Substitutions in a nanobody designed against the RelE toxin

The starting design was a 121-residue nanobody, modelled with all three of its CDR loops against a largely helical face of RelE from Bacteroidota. RelE is the mRNA-degrading endonuclease of the RelBE toxin-antitoxin system. Every structure and binding effect described here was predicted by computation, and none was measured in an experiment.

Target sequence: MKVDFLAKFDKDVDNILDKSILEDIADVIETVELAENITELKNIKKLVGFKNAYRIKIGKYRIGFFFENQTVEFARVVHRKDIYKIFP

Starting nanobody sequence: QVQLVETGGGLVQPGGSLRLSCTASGTLIFLYASNWVRQAPGKGLEWLSGIRGIDGKTYYVDSVKGRFTISRDNAKNTLYLQMNSLQPDDTAVYFCARPRRVRSRGNFDYWGQGTQVTVSS

Numbering runs sequentially along each chain, without an antibody scheme. In the binder's CDR1, Leu28, Phe30, Leu31 and Tyr32 covered a mostly hydrophobic patch that included target Phe5, Phe9 and Val13. In CDR2, Ile54 rested on target Leu22 and Glu23. In CDR3, Arg101, Val102 and Arg103 lay along an acidic target helix bearing Glu23, Asp27, Glu30 and Glu33. Each variant was made from, and compared with, the best design so far, called the template.

1. With p.Arg101Gly+p.Val102Leu, the binder was predicted to bind far more weakly than the template. Binder Arg101 had lain against target Glu33 and Leu34, and binder Val102 against target Ala26, Ile29, Glu30 and Glu33. The variant could not be placed reliably. Glycine may have given up packing, or leucine may have crowded the helix, but the two effects could not be separated.

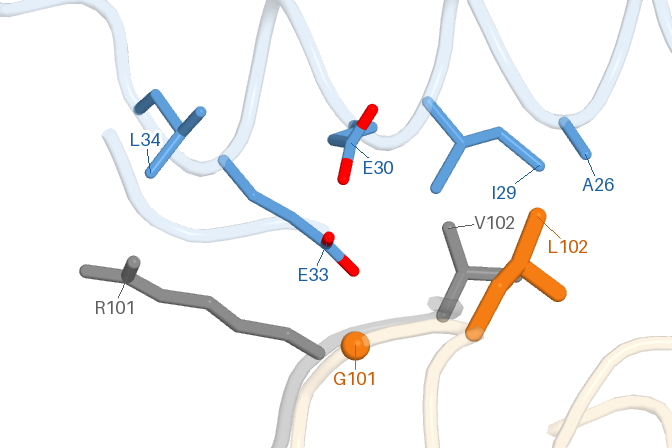
The p.Arg101Gly+p.Val102Leu variant laid onto the template's pose, with old side chains gray, new ones orange, and target Ala26, Ile29, Glu30, Glu33 and Leu34 blue. These views use one predicted model apiece and draw its polar contacts as dashes; the discussion ignores those that don't recur across predictions.

2. In the modelled complex, p.Val102Arg was an affinity-reducing change. Besides packing against the helix, binder Val102 had made a backbone hydrogen bond to target Glu33, and no dependable pose emerged with arginine. A positive charge might seem to suit the nearby glutamates, but the long side chain probably fitted poorly where valine had met target Ala26 and Ile29.

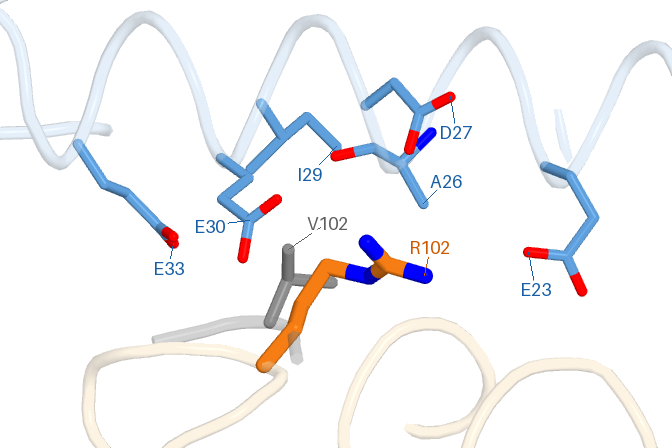
The p.Val102Arg variant overlaid on the template's pose, near target Ala26, Ile29, Glu30 and Glu33.

3. The computed effect of p.Asp55Trp on target engagement was a large reduction relative to the template. Binder Asp55, in CDR2, had made no steady contact with the target, and the variant's placement was uncertain, so the contacts did not explain this result. A bulky indole may have altered the shape of the loop.

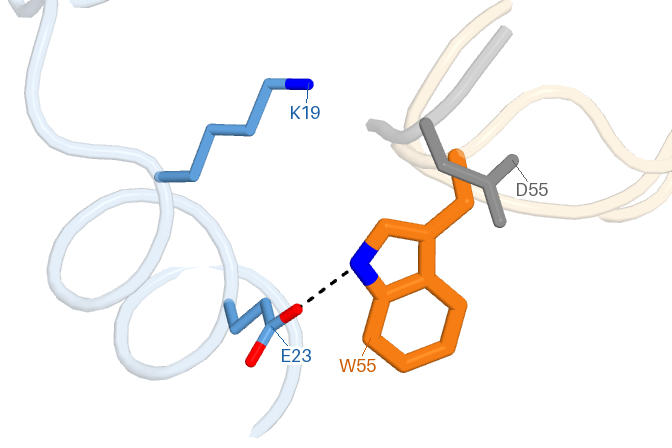
Close-up of p.Asp55Trp with target Lys19 and Glu23.

4. The pair p.Leu31Gln+p.Tyr32Arg was predicted to be strongly unfavorable for binding. Binder Leu31 had touched target Val13, while binder Tyr32 had leaned on target Phe5 and hydrogen-bonded to target Glu33. The variant found no convincing position. Both replacements are more polar and plausibly suited the hydrophobic patch less well, though neither could be blamed alone.

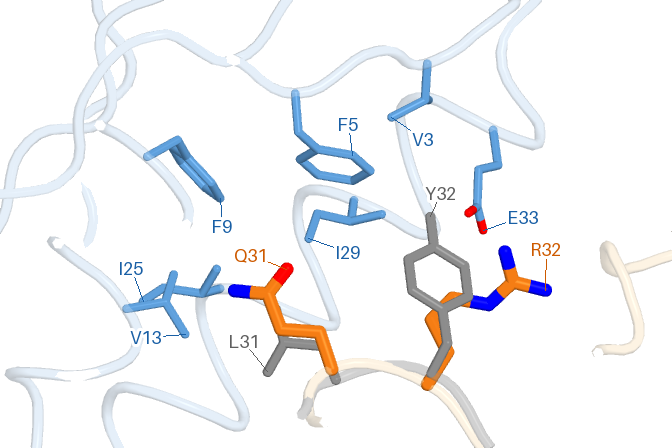
The p.Leu31Gln+p.Tyr32Arg variant in the template's pose, beside target Phe5, Val13 and Glu33.

5. Carrying p.Ile54Phe+p.Arg101Glu, the binder was expected to bind much more weakly than the template. Binder Ile54 had sat on target Leu22 and Glu23, and binder Arg101 on target Glu33 and Leu34. New contacts could not be assigned. Glutamate may have been repelled by the acidic helix, and the larger ring at position 54 may have brought its own cost.

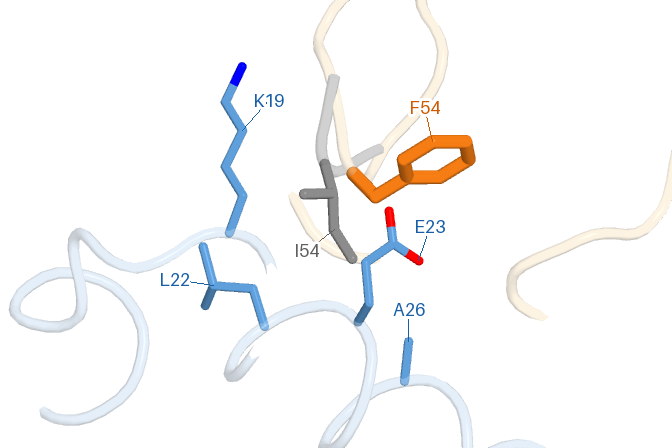
The p.Ile54Phe substitution laid onto the template's pose, with target Lys19, Leu22, Glu23 and Ala26.

6. The substitution p.Arg103Gly sharply lowered the predicted affinity. Binder Arg103 had formed salt bridges with target Glu23 and Asp27, hydrogen-bonded to the backbone of that same Glu23, and rested against target Glu30. With glycine, the model gave no trustworthy complex. Losing the side chain likely removed a charged anchor, and it may also have loosened CDR3.

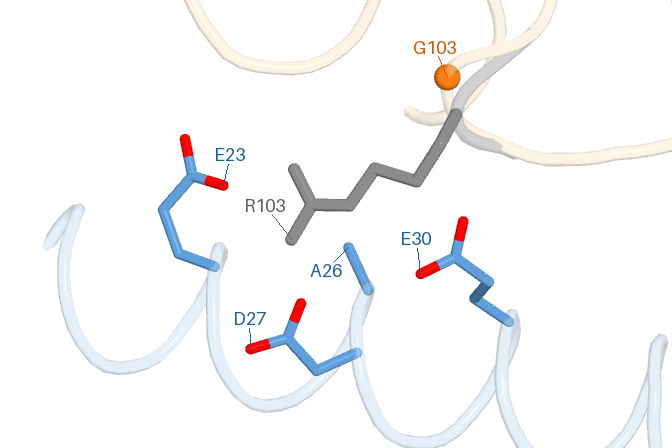
The p.Arg103Gly variant in the template's pose, facing target Glu23, Asp27 and Glu30.

7. With p.Leu31Phe+p.Val102Tyr, modelled engagement fell far below the template's. Binder Leu31 had met target Val13, and binder Val102 had nestled against the helix around target Ile29. The variant had no well-defined pose. Aromatic rings may have been too large for these aliphatic sites, although either substitution could have caused the loss.

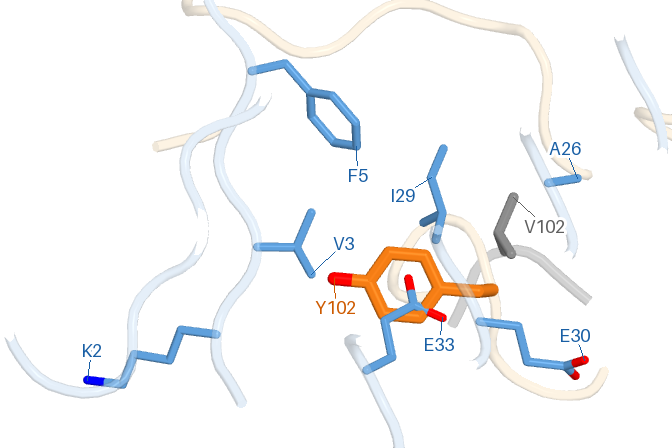
The p.Val102Tyr substitution overlaid on the template's pose, among target Val3, Phe5, Ile29 and Glu33.

8. The predicted effect of p.Val102Lys was highly unfavorable for binding. Valine's contacts with target Ala26, Ile29, Glu30 and Glu33 gave way to an uncertain placement. As with arginine, a long, charged side chain seemed a poor substitute for compact hydrophobic packing. The contacts did not show why lysine fared worse.

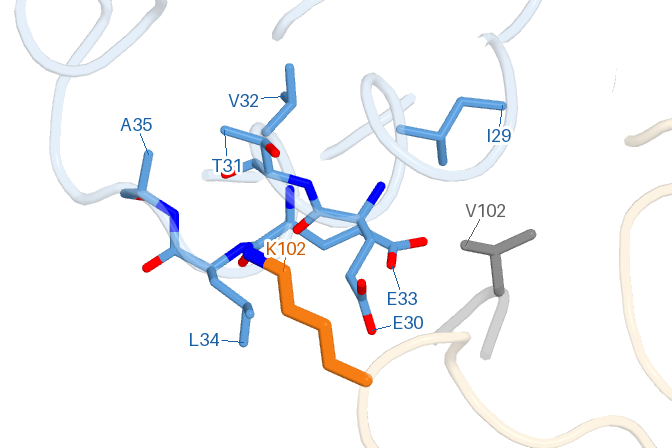
The p.Val102Lys variant in the template's pose, alongside target Ile29, Glu30, Glu33 and Leu34.

9. The p.Gly26Ile+p.Val102Ile binder was computed to bind far less tightly than the template. Binder Gly26 had only grazed target Phe5, whereas binder Val102 had been seated on the acidic helix, and the variant could not be positioned with confidence. One extra carbon at position 102 may have been too much, or CDR1 may have needed glycine's backbone freedom.

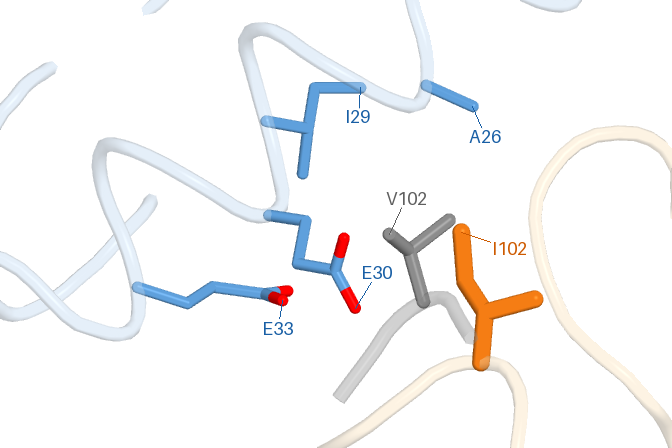
The p.Val102Ile substitution laid onto the template's pose, against target Ala26, Ile29, Glu30 and Glu33.

10. In the modelled complex, p.Ile54His+p.Arg103Lys greatly reduced affinity. Binder Ile54 and Arg103 had both contacted target Glu23, and no reliable arrangement was found without them. Lysine kept the positive charge but lacked arginine's broad, hydrogen-bonding guanidinium group, while histidine offered a more polar partner to target Leu22. Either difference could have mattered.

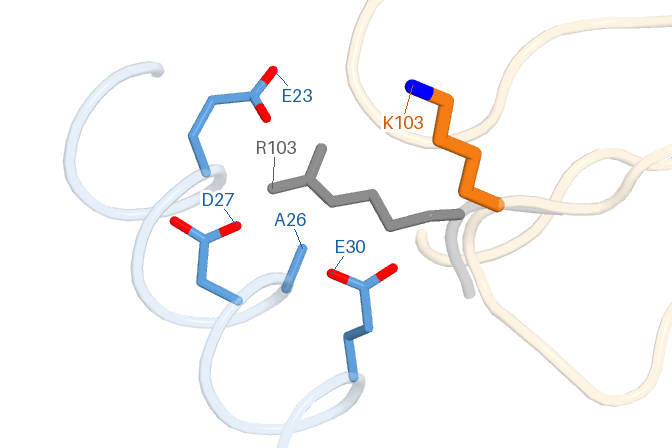
The p.Arg103Lys substitution in the template's pose, near target Glu23, Asp27 and Glu30.

11. The effect of p.Leu28Asn on predicted engagement was a steep drop from the template. Binder Leu28 had packed against target Phe5, Phe9 and Asp10, and the asparagine variant settled into no clear pose. Because the two side chains are broadly similar in size, the likely problem was a polar amide facing the target's aromatic rings.

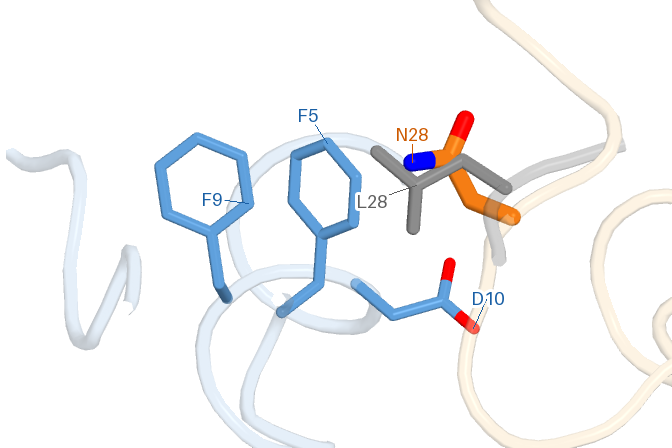
The p.Leu28Asn variant overlaid on the template's pose, with target Phe5, Phe9 and Asp10.

12. The combination p.Arg101Lys+p.Arg103Ser was computed to be very unfavorable for binding. The two binder arginines had spanned the helix from target Glu23 to Leu34, and their replacements left the pose in doubt. Serine cannot form the salt bridges made from position 103, which fitted the result with glycine there, but lysine's share remained unknown.

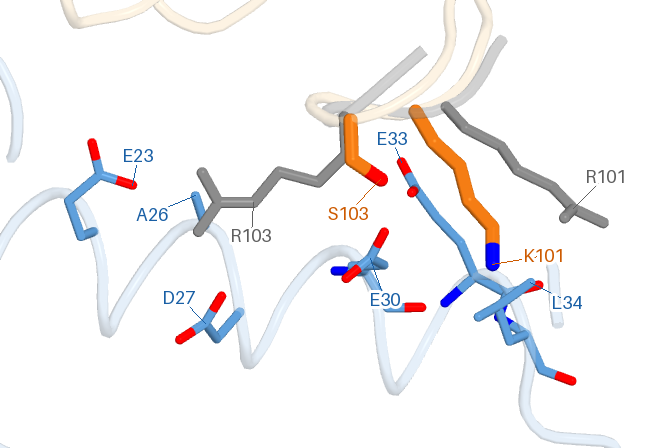
The p.Arg101Lys+p.Arg103Ser variant in the template's pose, along target Glu23, Asp27, Glu30, Glu33 and Leu34.

13. With p.Leu31Glu+p.Arg103Asn, the binder was predicted to hold the target much more weakly than the template did. Binder Leu31 had covered target Val13, and binder Arg103 had paired with target Glu23 and Asp27. No credible complex emerged. The variant added a charge at a hydrophobic contact and removed one at an acidic site, and both may have hurt.

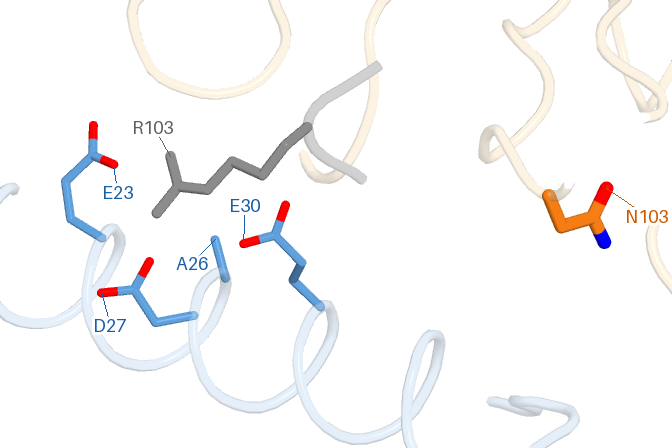
The p.Arg103Asn substitution laid onto the template's pose, beside target Glu23, Asp27 and Glu30.

14. The p.Leu28Lys+p.Arg103Ser variant brought a large loss of modelled affinity. Binder Leu28 had lain on target Phe5 and Phe9, and binder Arg103 had bridged to the acidic helix, but the new residues could not be located reliably. Both positions had already proved sensitive to single substitutions, so both plausibly contributed. The starting design remained the template.

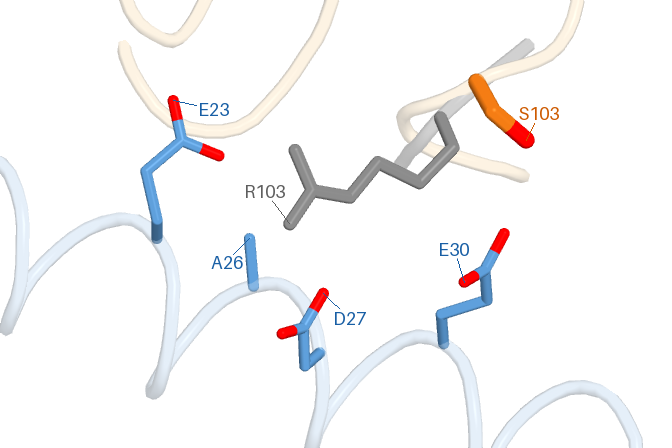
The p.Arg103Ser substitution in the template's pose, with target Glu23, Ala26, Asp27 and Glu30.

15. The computed effect of p.Leu28Pro+p.Phe30Ile on engagement was a large improvement over the template. Binder Pro28 kept leucine's contacts with target Phe5 and Asp10 and met target Val13 in place of Phe9. Binder Ile30 only brushed target Val13 and Leu22, where phenylalanine had packed, and binder Ile54 gained a contact with target Lys19. Proline may have stiffened CDR1 while keeping a nonpolar surface, or the smaller residue at position 30 may have let the loops settle differently. Neither was tested alone, and both were carried forward as the new template.

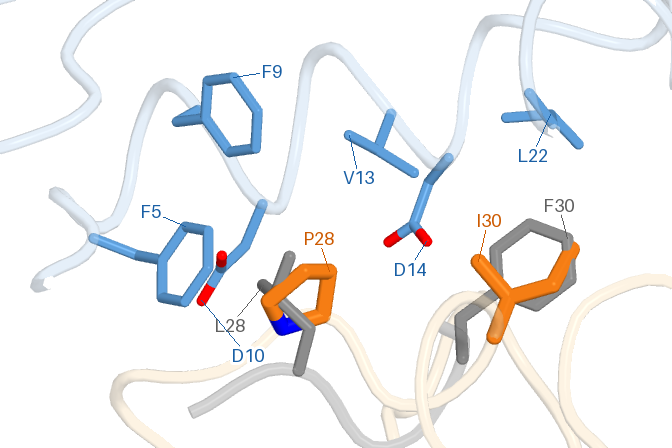
Close-up of p.Leu28Pro+p.Phe30Ile with target Phe5, Phe9, Asp10, Val13 and Leu22.

16. The substitution p.Thr27Tyr was predicted to be favorable for binding. Binder Thr27 had made a backbone hydrogen bond to target Asp10. Tyrosine preserved that bond and added packing against target Phe5, while neighboring binder Pro28 now reached target Phe9. The ring appeared to extend coverage of the aromatic patch without disturbing the backbone interaction. This variant became the template.

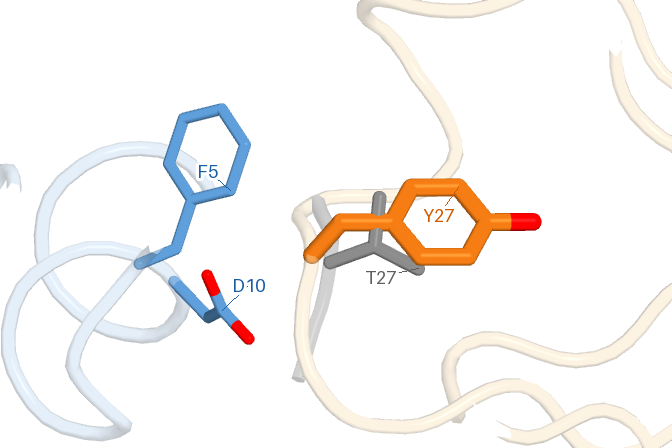
Close-up of p.Thr27Tyr with target Phe5 and Asp10.

17. Carrying p.Tyr32Asn, the binder was expected to bind far more weakly than the template. Binder Tyr32 had combined packing on target Phe5 with a hydrogen bond to target Glu33, and with asparagine the placement became unreliable. Asparagine can form hydrogen bonds, but it probably lacked the reach and the ring surface to serve both partners. Tyrosine was retained.

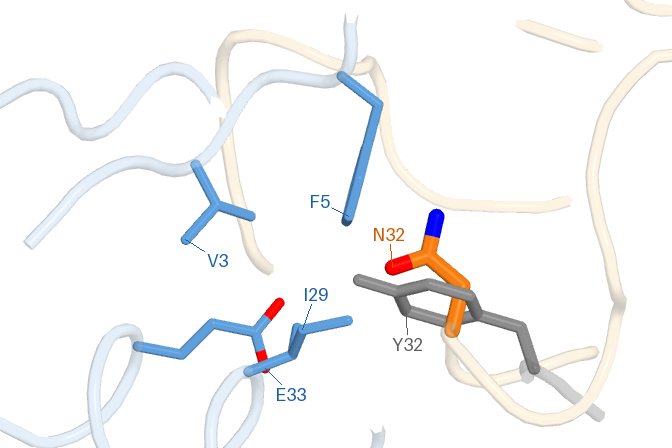
Close-up of p.Tyr32Asn with target Val3, Phe5, Ile29 and Glu33.

18. In the modelled complex, p.Pro28Tyr+p.Val102Asn was a strongly affinity-reducing change. Binder Pro28 had fitted among target Phe5, Phe9, Asp10 and Val13, and binder Val102 against the helix at target Ala26 and Ile29. The variant yielded no secure pose. Added bulk and lost rigidity in CDR1, or a polar amide at a nonpolar CDR3 contact, could each have been responsible. Neither substitution was kept.

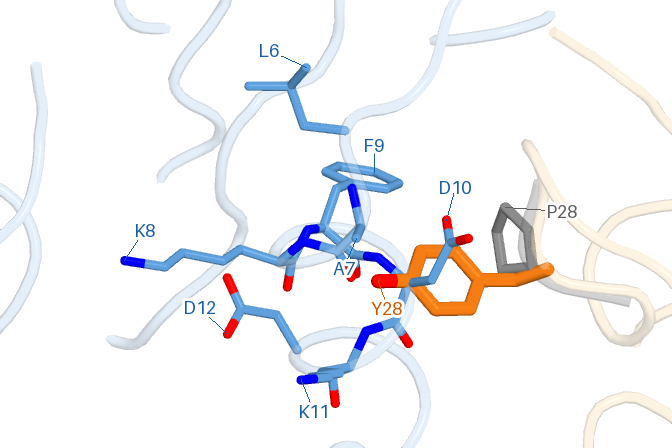
The p.Pro28Tyr substitution overlaid on the template's pose, beside target residues Leu6 through Asp12.

The best design overall was variant 16, which differed from the start by p.Thr27Tyr+p.Leu28Pro+p.Phe30Ile, all in CDR1. It ranked far above the starting design in predicted binding, and its interface was modelled with confidence.

Final nanobody sequence: QVQLVETGGGLVQPGGSLRLSCTASGYPIILYASNWVRQAPGKGLEWLSGIRGIDGKTYYVDSVKGRFTISRDNAKNTLYLQMNSLQPDDTAVYFCARPRRVRSRGNFDYWGQGTQVTVSS

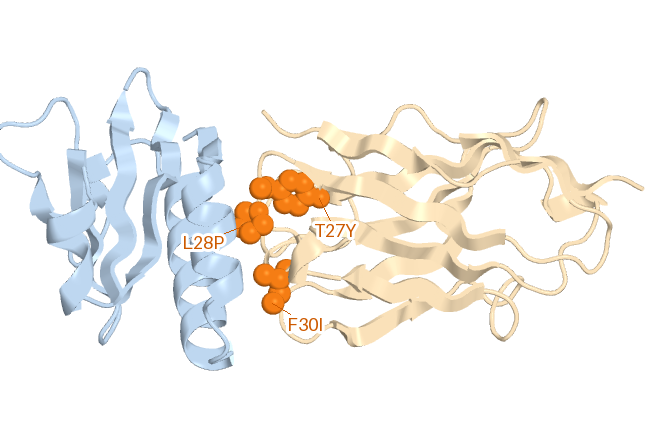
The whole final complex, with the target pale blue, the binder pale orange, and the side chains of p.Thr27Tyr+p.Leu28Pro+p.Phe30Ile as orange spheres.

Taken together, the predictions favored a binder matched to two kinds of surface. Over the hydrophobic patch of target Phe5, Phe9 and Val13, they favored an aromatic ring at binder position 27 and a compact nonpolar residue at 28, with the best result coming from Pro28 together with Ile30. Binder Tyr32 linked that patch to target Glu33, apparently needing both its ring and its hydrogen bond. The aliphatic binder residues Leu31 and Ile54 completed the packing, although they were only ever changed alongside other positions.

Along the acidic helix, the predictions favored keeping binder Arg101, Val102 and Arg103. The evidence was clearest for a small hydrophobic side chain at 102, against target Ala26 and Ile29, and for arginine at 103, reaching target Glu23 and Asp27. Support for binder Arg101 came only from paired substitutions. On the binder, the predictions argued against a small polar amide at 28 or 32, a long positive side chain at 102 despite the surrounding acids, removal of the side chain at 103, and tryptophan at 55, even though the aspartate there made no steady contact.